Editing an antibody Fv against a LuxR C-terminal-related regulator

Our target is a LuxR C-terminal-related transcriptional regulator from Actinomycetes: MTGSPTAPVRAAVSAHVTRLSGVRGRVLELIASGRSSKEICRELFLSRTALDYHVMSLRGALRASNRASIVARAYHEGLLVVGVWPPELTAA

Our starting binder is an antibody Fv, with a heavy chain (HC) and a light chain (LC): VH: QVQLVQSGGGVVQPGRSLKLSCLASGYDFDYSHLNWVKQRPGRGLEWIGRIRPLNGNTHYNQDFKDRFTISRDKSKNTLYLQMNSLRPEDTAVYYCARRYRSGLADWGQGTLVTVSS VL: DIQMTQSPSTLSASVGDRVTITCKASENVYYYLSWYQQKPGKAPKLLIYGASDLHTGVPSRFSGSGSGTDFTLTISSLQPDDFATYYCGQLIGTLLTFGQGTKVEVK

Folding the sequences together gives this model.
């Protein structure tokens, strides 16, 4: 297979995203598993406002425009384990 | 700061068993993947397997899965490697290591196991 | 299994040299590639993850490049502390495979 003359440089991920323990990490895992906002709020005992805060924080940290891109970027950055269901964080 | 402190090594006869321990601190033990890695004297690194402490899910290198078992005790923040039916080729340093993204970022100091008659 | 092949197996170099080590995967591992440094009697240390991302505290003379199957670790100006053995490792999913190692020794 012929290689590209240049490999793409991945954008830097903010330091606080690399510490996805606690509620924000669970939010990422549940988004990746396809849970609705209602289901996530119920499971984590969050208000919709609190969930939206965590989602917006993930969007900013991952430079993602929506939930689909949050998940795609999380896999690309190695934050979620490929090939495991339900989705799992790689690090706390 | 993340620390992995290992114990449990020693000299054992072939056919015997040994259980290695790895005490973790400085991070959320439940959510990280913990790994065991083998290195025979003068040889390279060989991955044994991993566990996620939250749910106990394990995955193994097929070469080890019939004789080696990875487990944990969440209340003690401790990872274990149970090694059964030990053979001379199991003589090695064994490392525990914590996954961070696509790599193993934190390593224990290593535990020497010597299997000799 | 995904096999990882490093070259060279041994490399003699002097302080100040540019050192390049390659790692080839038998299957596409995308960017899920890491580099490690190990000195005798010590545990390995993570240098690079995600093929090109420098781990915290690693000097900027280390860099990684590549994607897919072909990867390179470069030390731009070798320092005395850099004489060691280097390993690549792929970690797509939960299964990890290491290369056989490259020993960088004093010329």
């Amino acid at each position: 297979m012929t290689g590209s003359p240049t490999a793409p440089v991945r954008a830097a991920v903010s330091a606080h995203v690399t510490r996805l323990s606690g509620v924000r990490g669970r939010v990422l895992e549940l988004i990746a598993s396809g849970r609705s906002s209602k289901e996530i709020c119920r499971e984590l005992f969050l208000s919709r406002t609190a969930l939206d805060y965590h989602v917006m924080s993930l969007r900013g940290a991952l430079r993602a425009s929506n939930r689909a891109s949050i998940v795609a970027r999380a896999y690309h950055e190695g934050l979620l384990v490929v090939g495991v269901w339900p989705p799992e964080l790689t690090a706390a | 700061q993340v620390q992995l402190v290992q114990s449990g090594g020693g000299v054992v006869q072939p056919g015997r068993s040994l259980k290695l321990s790895c005490l973790a601190s400085g991070y959320d033990f439940d959510y990280s993947h913990l790994n065991w890695v083998k290195q025979r004297p003068g040889r390279g690194l060989e991955w044994i397997g991993r566990i996620r402490p939250l749910n106990g899910n394990t995955h193994y290198n097929q070469d080890f899965k019939d004789r080696f078992t990875i487990s944990r005790d969440k209340s003690k923040n401790t990872l274990y490697l149970q090694m059964n039916s030990l053979r001379p080729e199991d003589t090695a340093v064994y490392y525990c290591a914590r996954r961070y993204r696509s790599g193993l970022a934190d390593w224990g100091q290593g535990t020497l196991v010597t299997v000799s008659s | 299994d995904i096999q990882m092949t490093q070259s060279p197996s041994t490399l003699s170099a002097s302080v100040g040299d540019r050192v390049t080590i390659t790692c080839k995967a038998s299957e596409n591992v995308y960017y899920y590639l890491s580099w490690y440094q190990q000195k005798p009697g010590k545990a390995p240390k993570l240098l690079i993850y995600g093929a090109s991302d420098l781990h915290t505290g690693v000097p900027s003379r280390f860099s990684g490049s590549g994607s897919g199957t072909d990867f390179t670790l470069t030390i731009s100006s070798l320092q005395p502390d850099d004489f060691a053995t280097y390993y690549c490792g792929q970690l797509i999913g939960t299964l990890l495979t290491f290369g056989q190692g490259t020993k960088v020794e004093v010329k």

The site on the target combines charged helix residues, including Arg10, Arg26 and Glu29, with loops around Ser21 and Val81 and the tail from Pro87 to Ala92. All structures here are computed models, and all outcomes are predictions drawn from them, not measurements. Numbering runs sequentially along each chain. We compare each design with the best so far, the template.

Design 1. We begin in CDR-H2 with HC Arg52His. The starting Fv has no reliable placement on the target, so we cannot say what the arginine touches. Predicted affinity falls. Histidine is shorter and mostly uncharged, but with this complex also uncertain, no contacts explain the result.

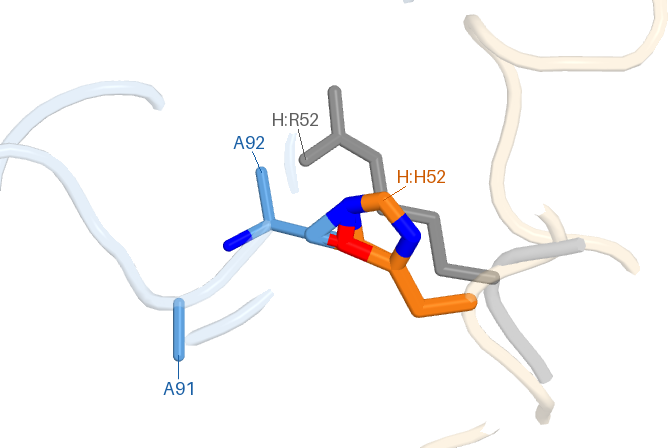
HC Arg52His near target Ala91 and Ala92, with the old binder overlaid on the new pose; in close-ups, old side chains are gray, new ones orange and target residues blue. Only one of the repeated predictions is pictured each time, with dashes for its possible hydrogen bonds; the text follows the consensus of the predictions, so the two can differ.

Design 2. LC Gly93Trp puts a large ring into CDR-L3, at a glycine with no known partners. The edit is computed to be unfavorable. Added bulk or lost flexibility could be responsible, though the model is too unsettled to tell.

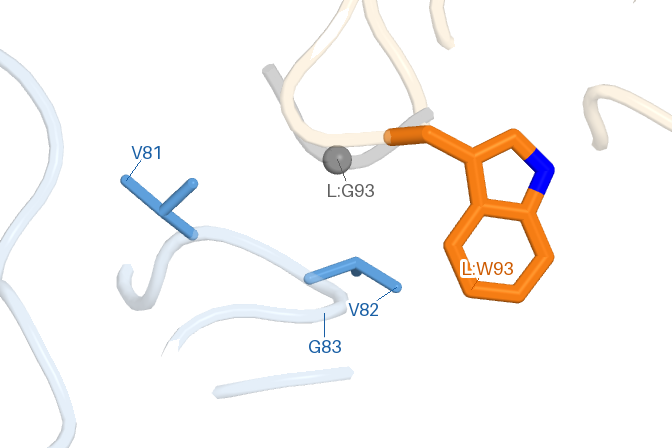
LC Gly93Trp beside target Val81, Val82 and Gly83.

Design 3. HC Tyr31Phe + His33Tyr + Arg101Ile alters two CDR-H1 rings and removes a CDR-H3 charge, all at positions with unknown contacts. Predicted affinity is lower. These more hydrophobic loops find no definite placement, and we cannot separate the edits.

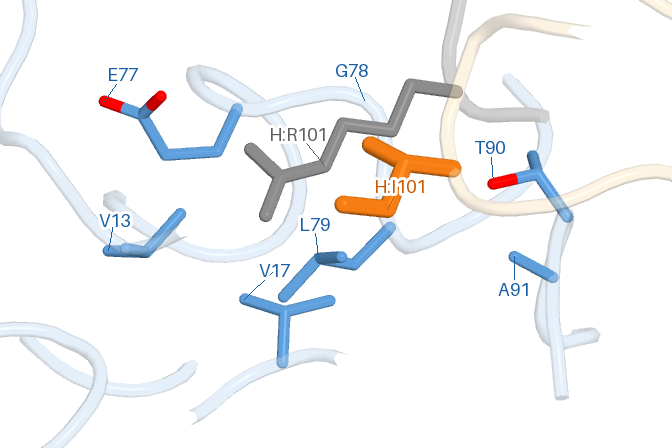
HC Arg101Ile among target Val13, Val17, Glu77, Leu79 and Thr90.

Design 4. LC Gly50Arg adds a long, positive side chain to CDR-L2, where the glycine's contacts are undefined. The calculation disfavors it. There is still no dependable interface from which to read a reason.

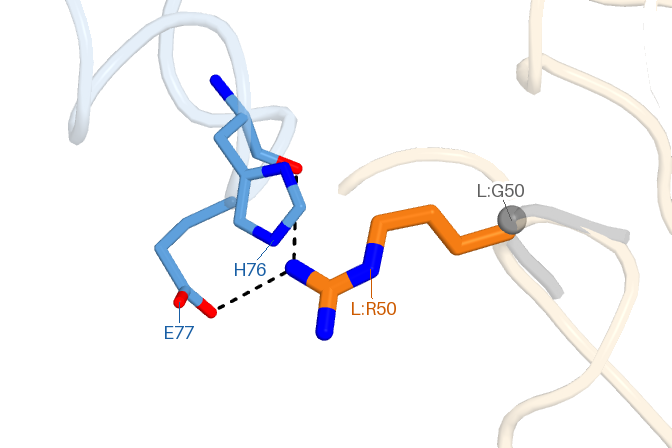
LC Gly50Arg near target His76 and Glu77, with the old binder overlaid.

Design 5. Now take HC Arg99Lys + HC Arg101Trp + LC Tyr32Phe, in CDR-H3 and CDR-L1, again without established partners. The combination is predicted to weaken binding. It removes a charge and a hydroxyl and adds aromatic bulk, but the docking remains too doubtful to interpret.

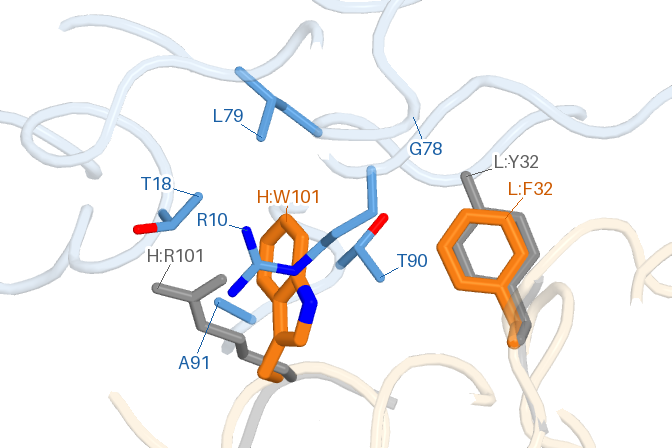
HC Arg101Trp and LC Tyr32Phe, overlaid on the old binder, with target Arg10, Thr18, Leu79 and Thr90.

Design 6. HC Ser32Thr + Arg99Tyr + Arg101Tyr adds a methyl group in CDR-H1 and exchanges two CDR-H3 charges for rings. We have no trustworthy contacts for the old residues. Predicted affinity falls, and the uncertain complex cannot tell us which edit is responsible.

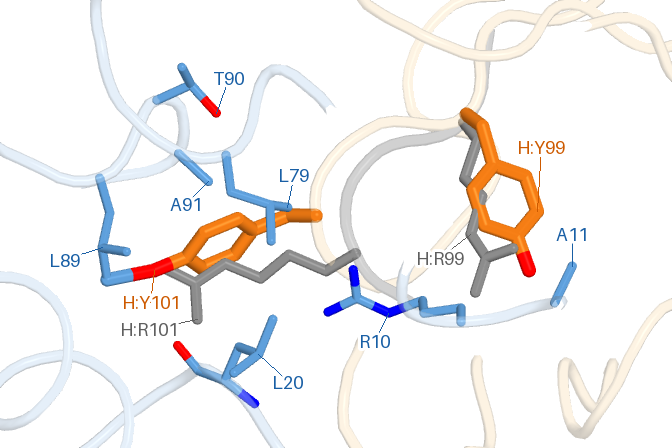
HC Arg99Tyr and Arg101Tyr, overlaid on the old binder, near target Arg10, Leu20, Leu79 and Leu89.

Design 7. HC Asp28Gly + HC Arg50Tyr + LC Thr94Ser changes CDR-H1, CDR-H2 and CDR-L3, at residues whose partners are likewise unresolved. The set is computed to be unfavorable, with no reliable contacts to explain why. The starting Fv remains our template.

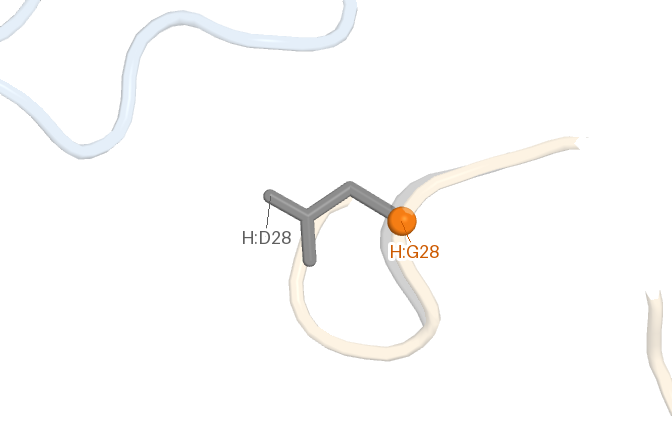
HC Asp28Gly, overlaid on the old binder, with no target residue near enough to draw.

Design 8. HC Tyr31Leu replaces a CDR-H1 ring of unknown contacts with a smaller, branched side chain. Predicted affinity rises sharply, and this becomes the template. The Fv now has a well-defined position, with HC Leu31 resting against target Ser21, Gly22 and Arg26. Leucine probably fits between the small loop residues and the arginine more readily than an aromatic ring does.

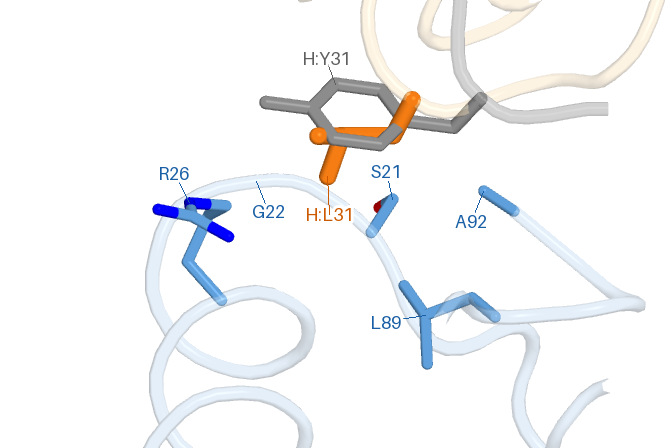
HC Tyr31Leu with target Ser21, Gly22, Arg26, Leu89 and Ala92.

Design 9. LC Tyr31Ile edits CDR-L1, where the tyrosine hydrogen-bonds to the backbone of target His76. Predicted affinity is lower. Isoleucine cannot make that side-chain bond and only grazes His76. Elsewhere, HC Arg101 gains a salt bridge to target Glu77 but loses its backbone bond to Thr90, and HC Tyr100 loses contact with target Ala91. New packing by HC Asp28 and His33 on the target's tail apparently does not compensate.

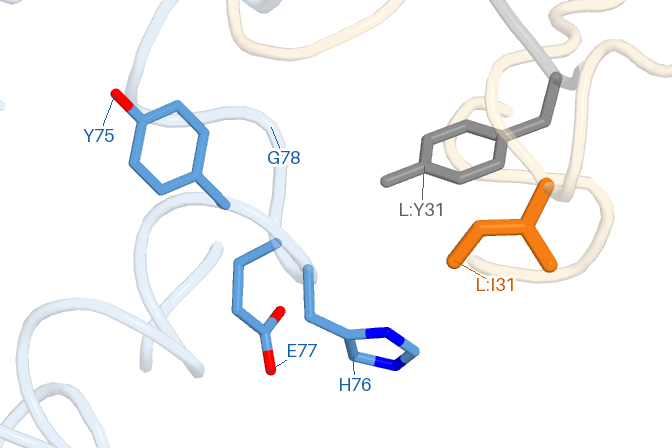
LC Tyr31Ile beside target Tyr75, His76, Glu77 and Gly78.

Design 10. LC Asp53Gln neutralizes a CDR-L2 residue that forms a salt bridge with target Arg10. Predicted affinity is essentially unchanged, and we keep the template. Glutamine makes no lasting contact, so the bridge seems to add little, perhaps because pairing charges costs them favorable interactions with water.

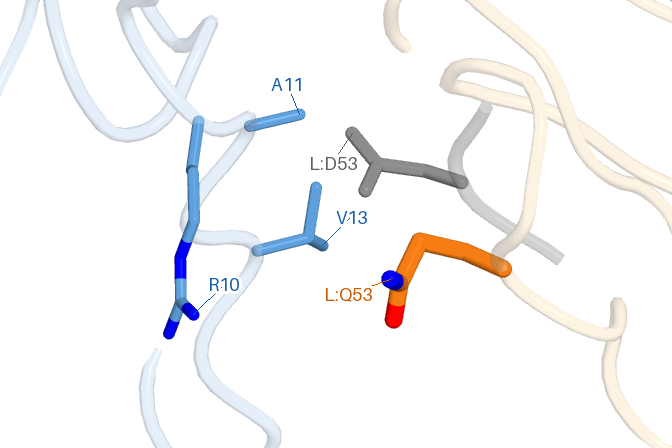
LC Asp53Gln near target Arg10, Ala11 and Val13.

Design 11. HC Arg52Lys keeps the positive charge in CDR-H2. The arginine forms a salt bridge with target Glu29, lies against Glu88 and sits near the like charge of Arg26. The edit is predicted to weaken binding greatly, and the complex loses its defined arrangement. This particular template may depend on arginine's longer reach and broader hydrogen bonding.

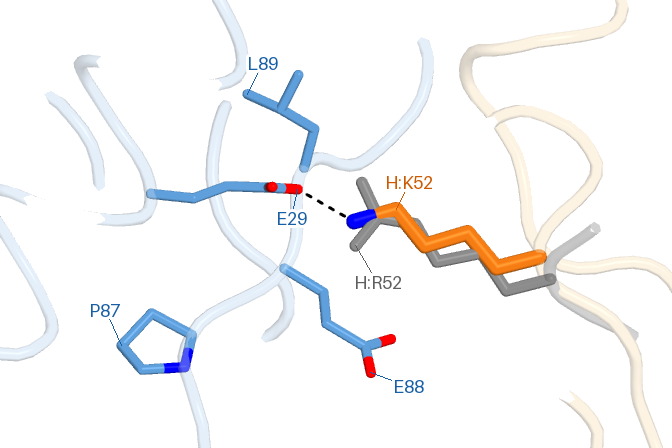
HC Arg52Lys with target Glu29, Pro87, Glu88 and Leu89.

Design 12. Consider HC Tyr27His + HC Arg101Tyr + LC Asp53Gln. In CDR-H1, HC Tyr27 brushes target Arg19. HC Arg101 contacts target Leu79 and hydrogen-bonds to the backbones of Glu77 and Thr90, while LC Asp53 pairs with target Arg10. Predicted affinity is higher, and all three edits enter the template. HC Tyr101 nestles among target Val13, Gly78, Leu79 and Ala91, keeps the backbone bond to Thr90 and bonds to the backbone of Val17. HC His27 and LC Gln53 make only glancing contacts. A ring plausibly suits this largely nonpolar patch, but the edit is not isolated, and it also appears in the disfavored design 6.

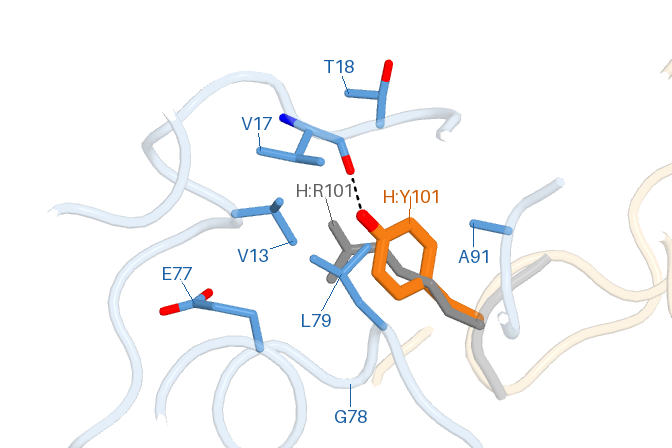
HC Arg101Tyr among target Val13, Val17, Thr18, Gly78, Leu79 and Ala91.

Design 13. HC Asn55Gln + LC Ser52Lys + LC Gly93Leu enlarges three residues at the rim. HC Asn55 skims target Pro86 and Glu88, LC Ser52 has no stable partner, and LC Gly93 just reaches target Val81 and Val82. The set is disfavored by the calculation. LC Leu93 now presses against target Val82, the other two gain nothing, and HC Arg52 comes near target Arg26. These contacts do not clearly explain the loss.

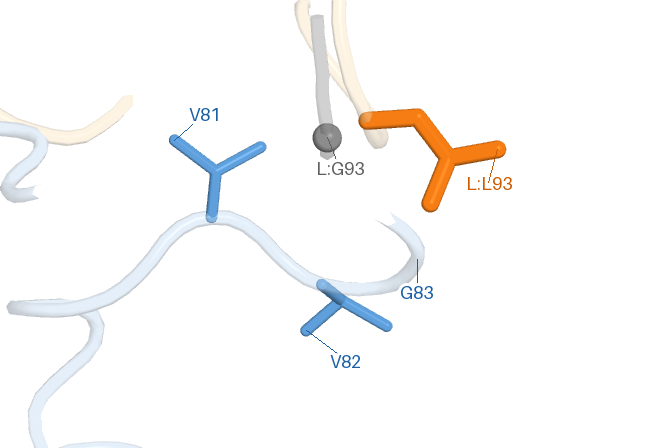
LC Gly93Leu beside target Val81, Val82 and Gly83.

Design 14. HC His33Leu changes a CDR-H1 residue in light contact with target Val81, Glu88 and Leu89. The edit is predicted to strengthen binding, and we carry it forward. Leucine touches the same residues just as lightly, so the contacts offer no clear reason, though a nonpolar side chain may suit the nearby valine and leucine. HC Arg52 approaches target Arg26 here too, suggesting that this proximity is tolerable.

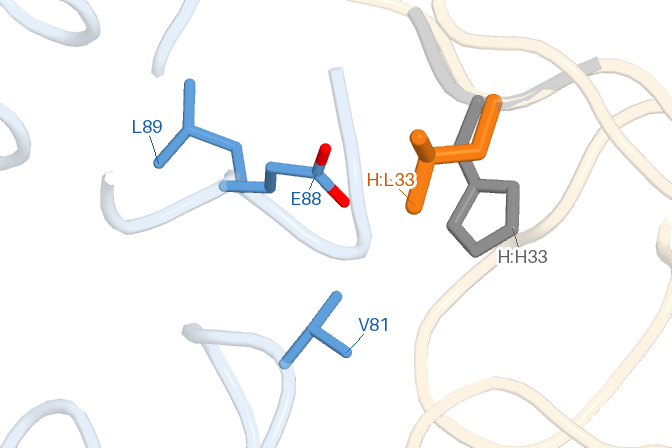
HC His33Leu with target Val81, Glu88 and Leu89.

Design 15. HC His27Tyr + Arg52Lys + Tyr100Phe spans all three HC loops. HC His27 grazes target Ala92, HC Arg52 engages target Glu29 and Glu88, and HC Tyr100 lies against target Thr18 and Ala91. Predicted affinity falls steeply, and the Fv no longer docks reliably. Losing the arginine's reach or the tyrosine's hydroxyl could matter, but we cannot blame any one edit.

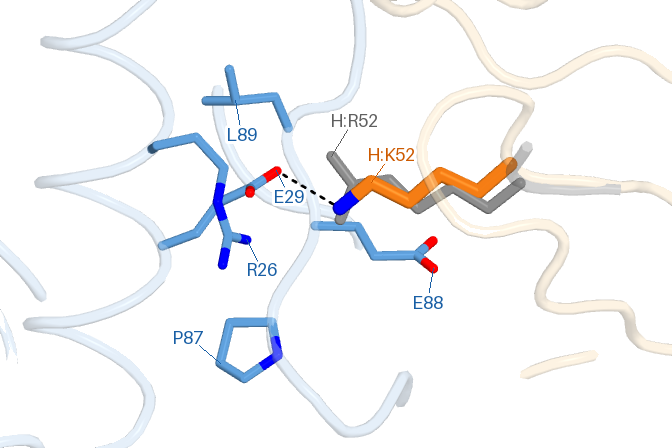
HC Arg52Lys near target Arg26, Glu29 and Glu88.

Design 16. HC Asp28Lys reverses a charge in CDR-H1, where the aspartate touches target Ser21 and hydrogen-bonds to the backbone of Gly22. The edit is computed to be unfavorable. Lysine lies against both residues without the hydrogen bond, and LC Gln53 loses its packing against target Arg10. A likely reason is that a lysine side chain cannot accept a bond from a backbone amide.

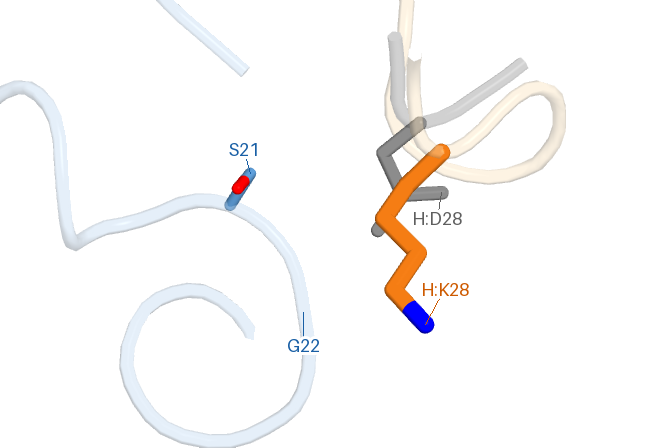
HC Asp28Lys beside target Ser21 and Gly22.

Design 17. HC Arg52Lys comes alone on the current template, where the arginine still bridges to target Glu29, contacts Glu88 and lies near Arg26. Predicted affinity stays about level, and the template stands. Lysine keeps both glutamate contacts without the close approach to Arg26, and HC Leu31 gains contact with target Gly25. Set against design 11, this suggests that the edits adopted since then make the position more tolerant.

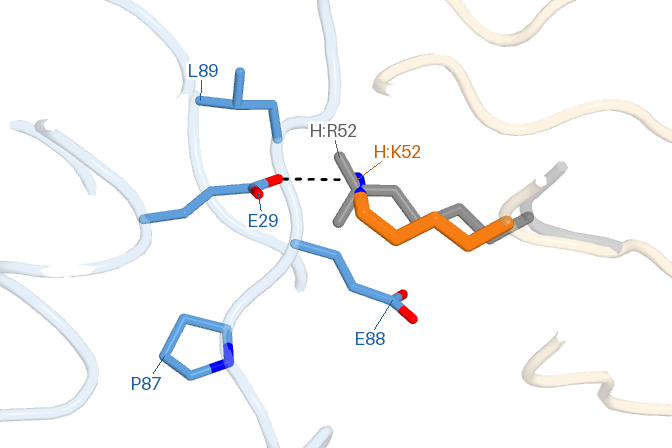
HC Arg52Lys among target Glu29, Pro87, Glu88 and Leu89.

The best overall is design 14, whose predicted affinity is far higher than that of the start. It carries HC Tyr27His + Tyr31Leu + His33Leu + Arg101Tyr, together with LC Asp53Gln.

Here is its sequence: VH: QVQLVQSGGGVVQPGRSLKLSCLASGHDFDLSLLNWVKQRPGRGLEWIGRIRPLNGNTHYNQDFKDRFTISRDKSKNTLYLQMNSLRPEDTAVYYCARRYYSGLADWGQGTLVTVSS VL: DIQMTQSPSTLSASVGDRVTITCKASENVYYYLSWYQQKPGKAPKLLIYGASQLHTGVPSRFSGSGSGTDFTLTISSLQPDDFATYYCGQLIGTLLTFGQGTKVEVK

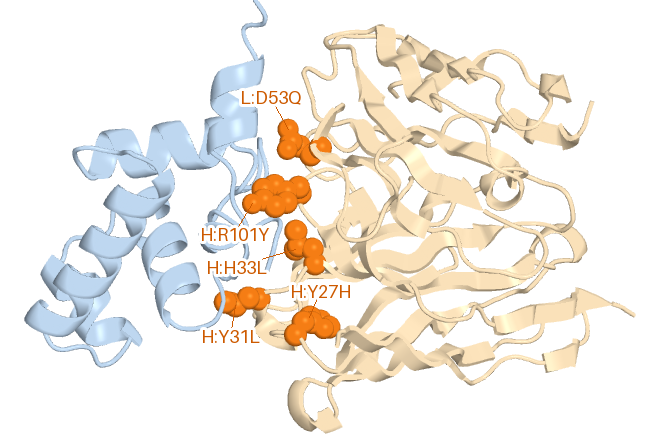
The whole final complex, with the target pale blue, the binder pale orange and side chains that differ from the start as orange spheres.

So what does this target want from a binder? The predictions favor leucine at HC 31, against target Ser21, Gly22 and Arg26, and leucine at HC 33, each supported by a single edit. They also favor a hydrogen-bond acceptor, aspartate, at HC 28. Positive side chains at HC 50 and 52 meet target Glu88 and Glu29, respectively, while HC Leu54 leans on target Arg26.

In CDR-H3, the favored model places HC Tyr100 and Tyr101 against target Thr18 and Ala91, and HC Arg98 and Tyr101 hydrogen-bond to the backbone of the target's tail. LC Tyr31 and Gln53 rest against target Arg10, where a salt bridge seems dispensable, and LC Tyr32 covers target Val82.

The predictions argue against lysine at HC 28 and isoleucine at LC 31 and, less securely, against bulk at LC 50 or 93. At HC 52 they make arginine the safer choice, since lysine matches it in one setting and accompanies a large predicted loss in the others.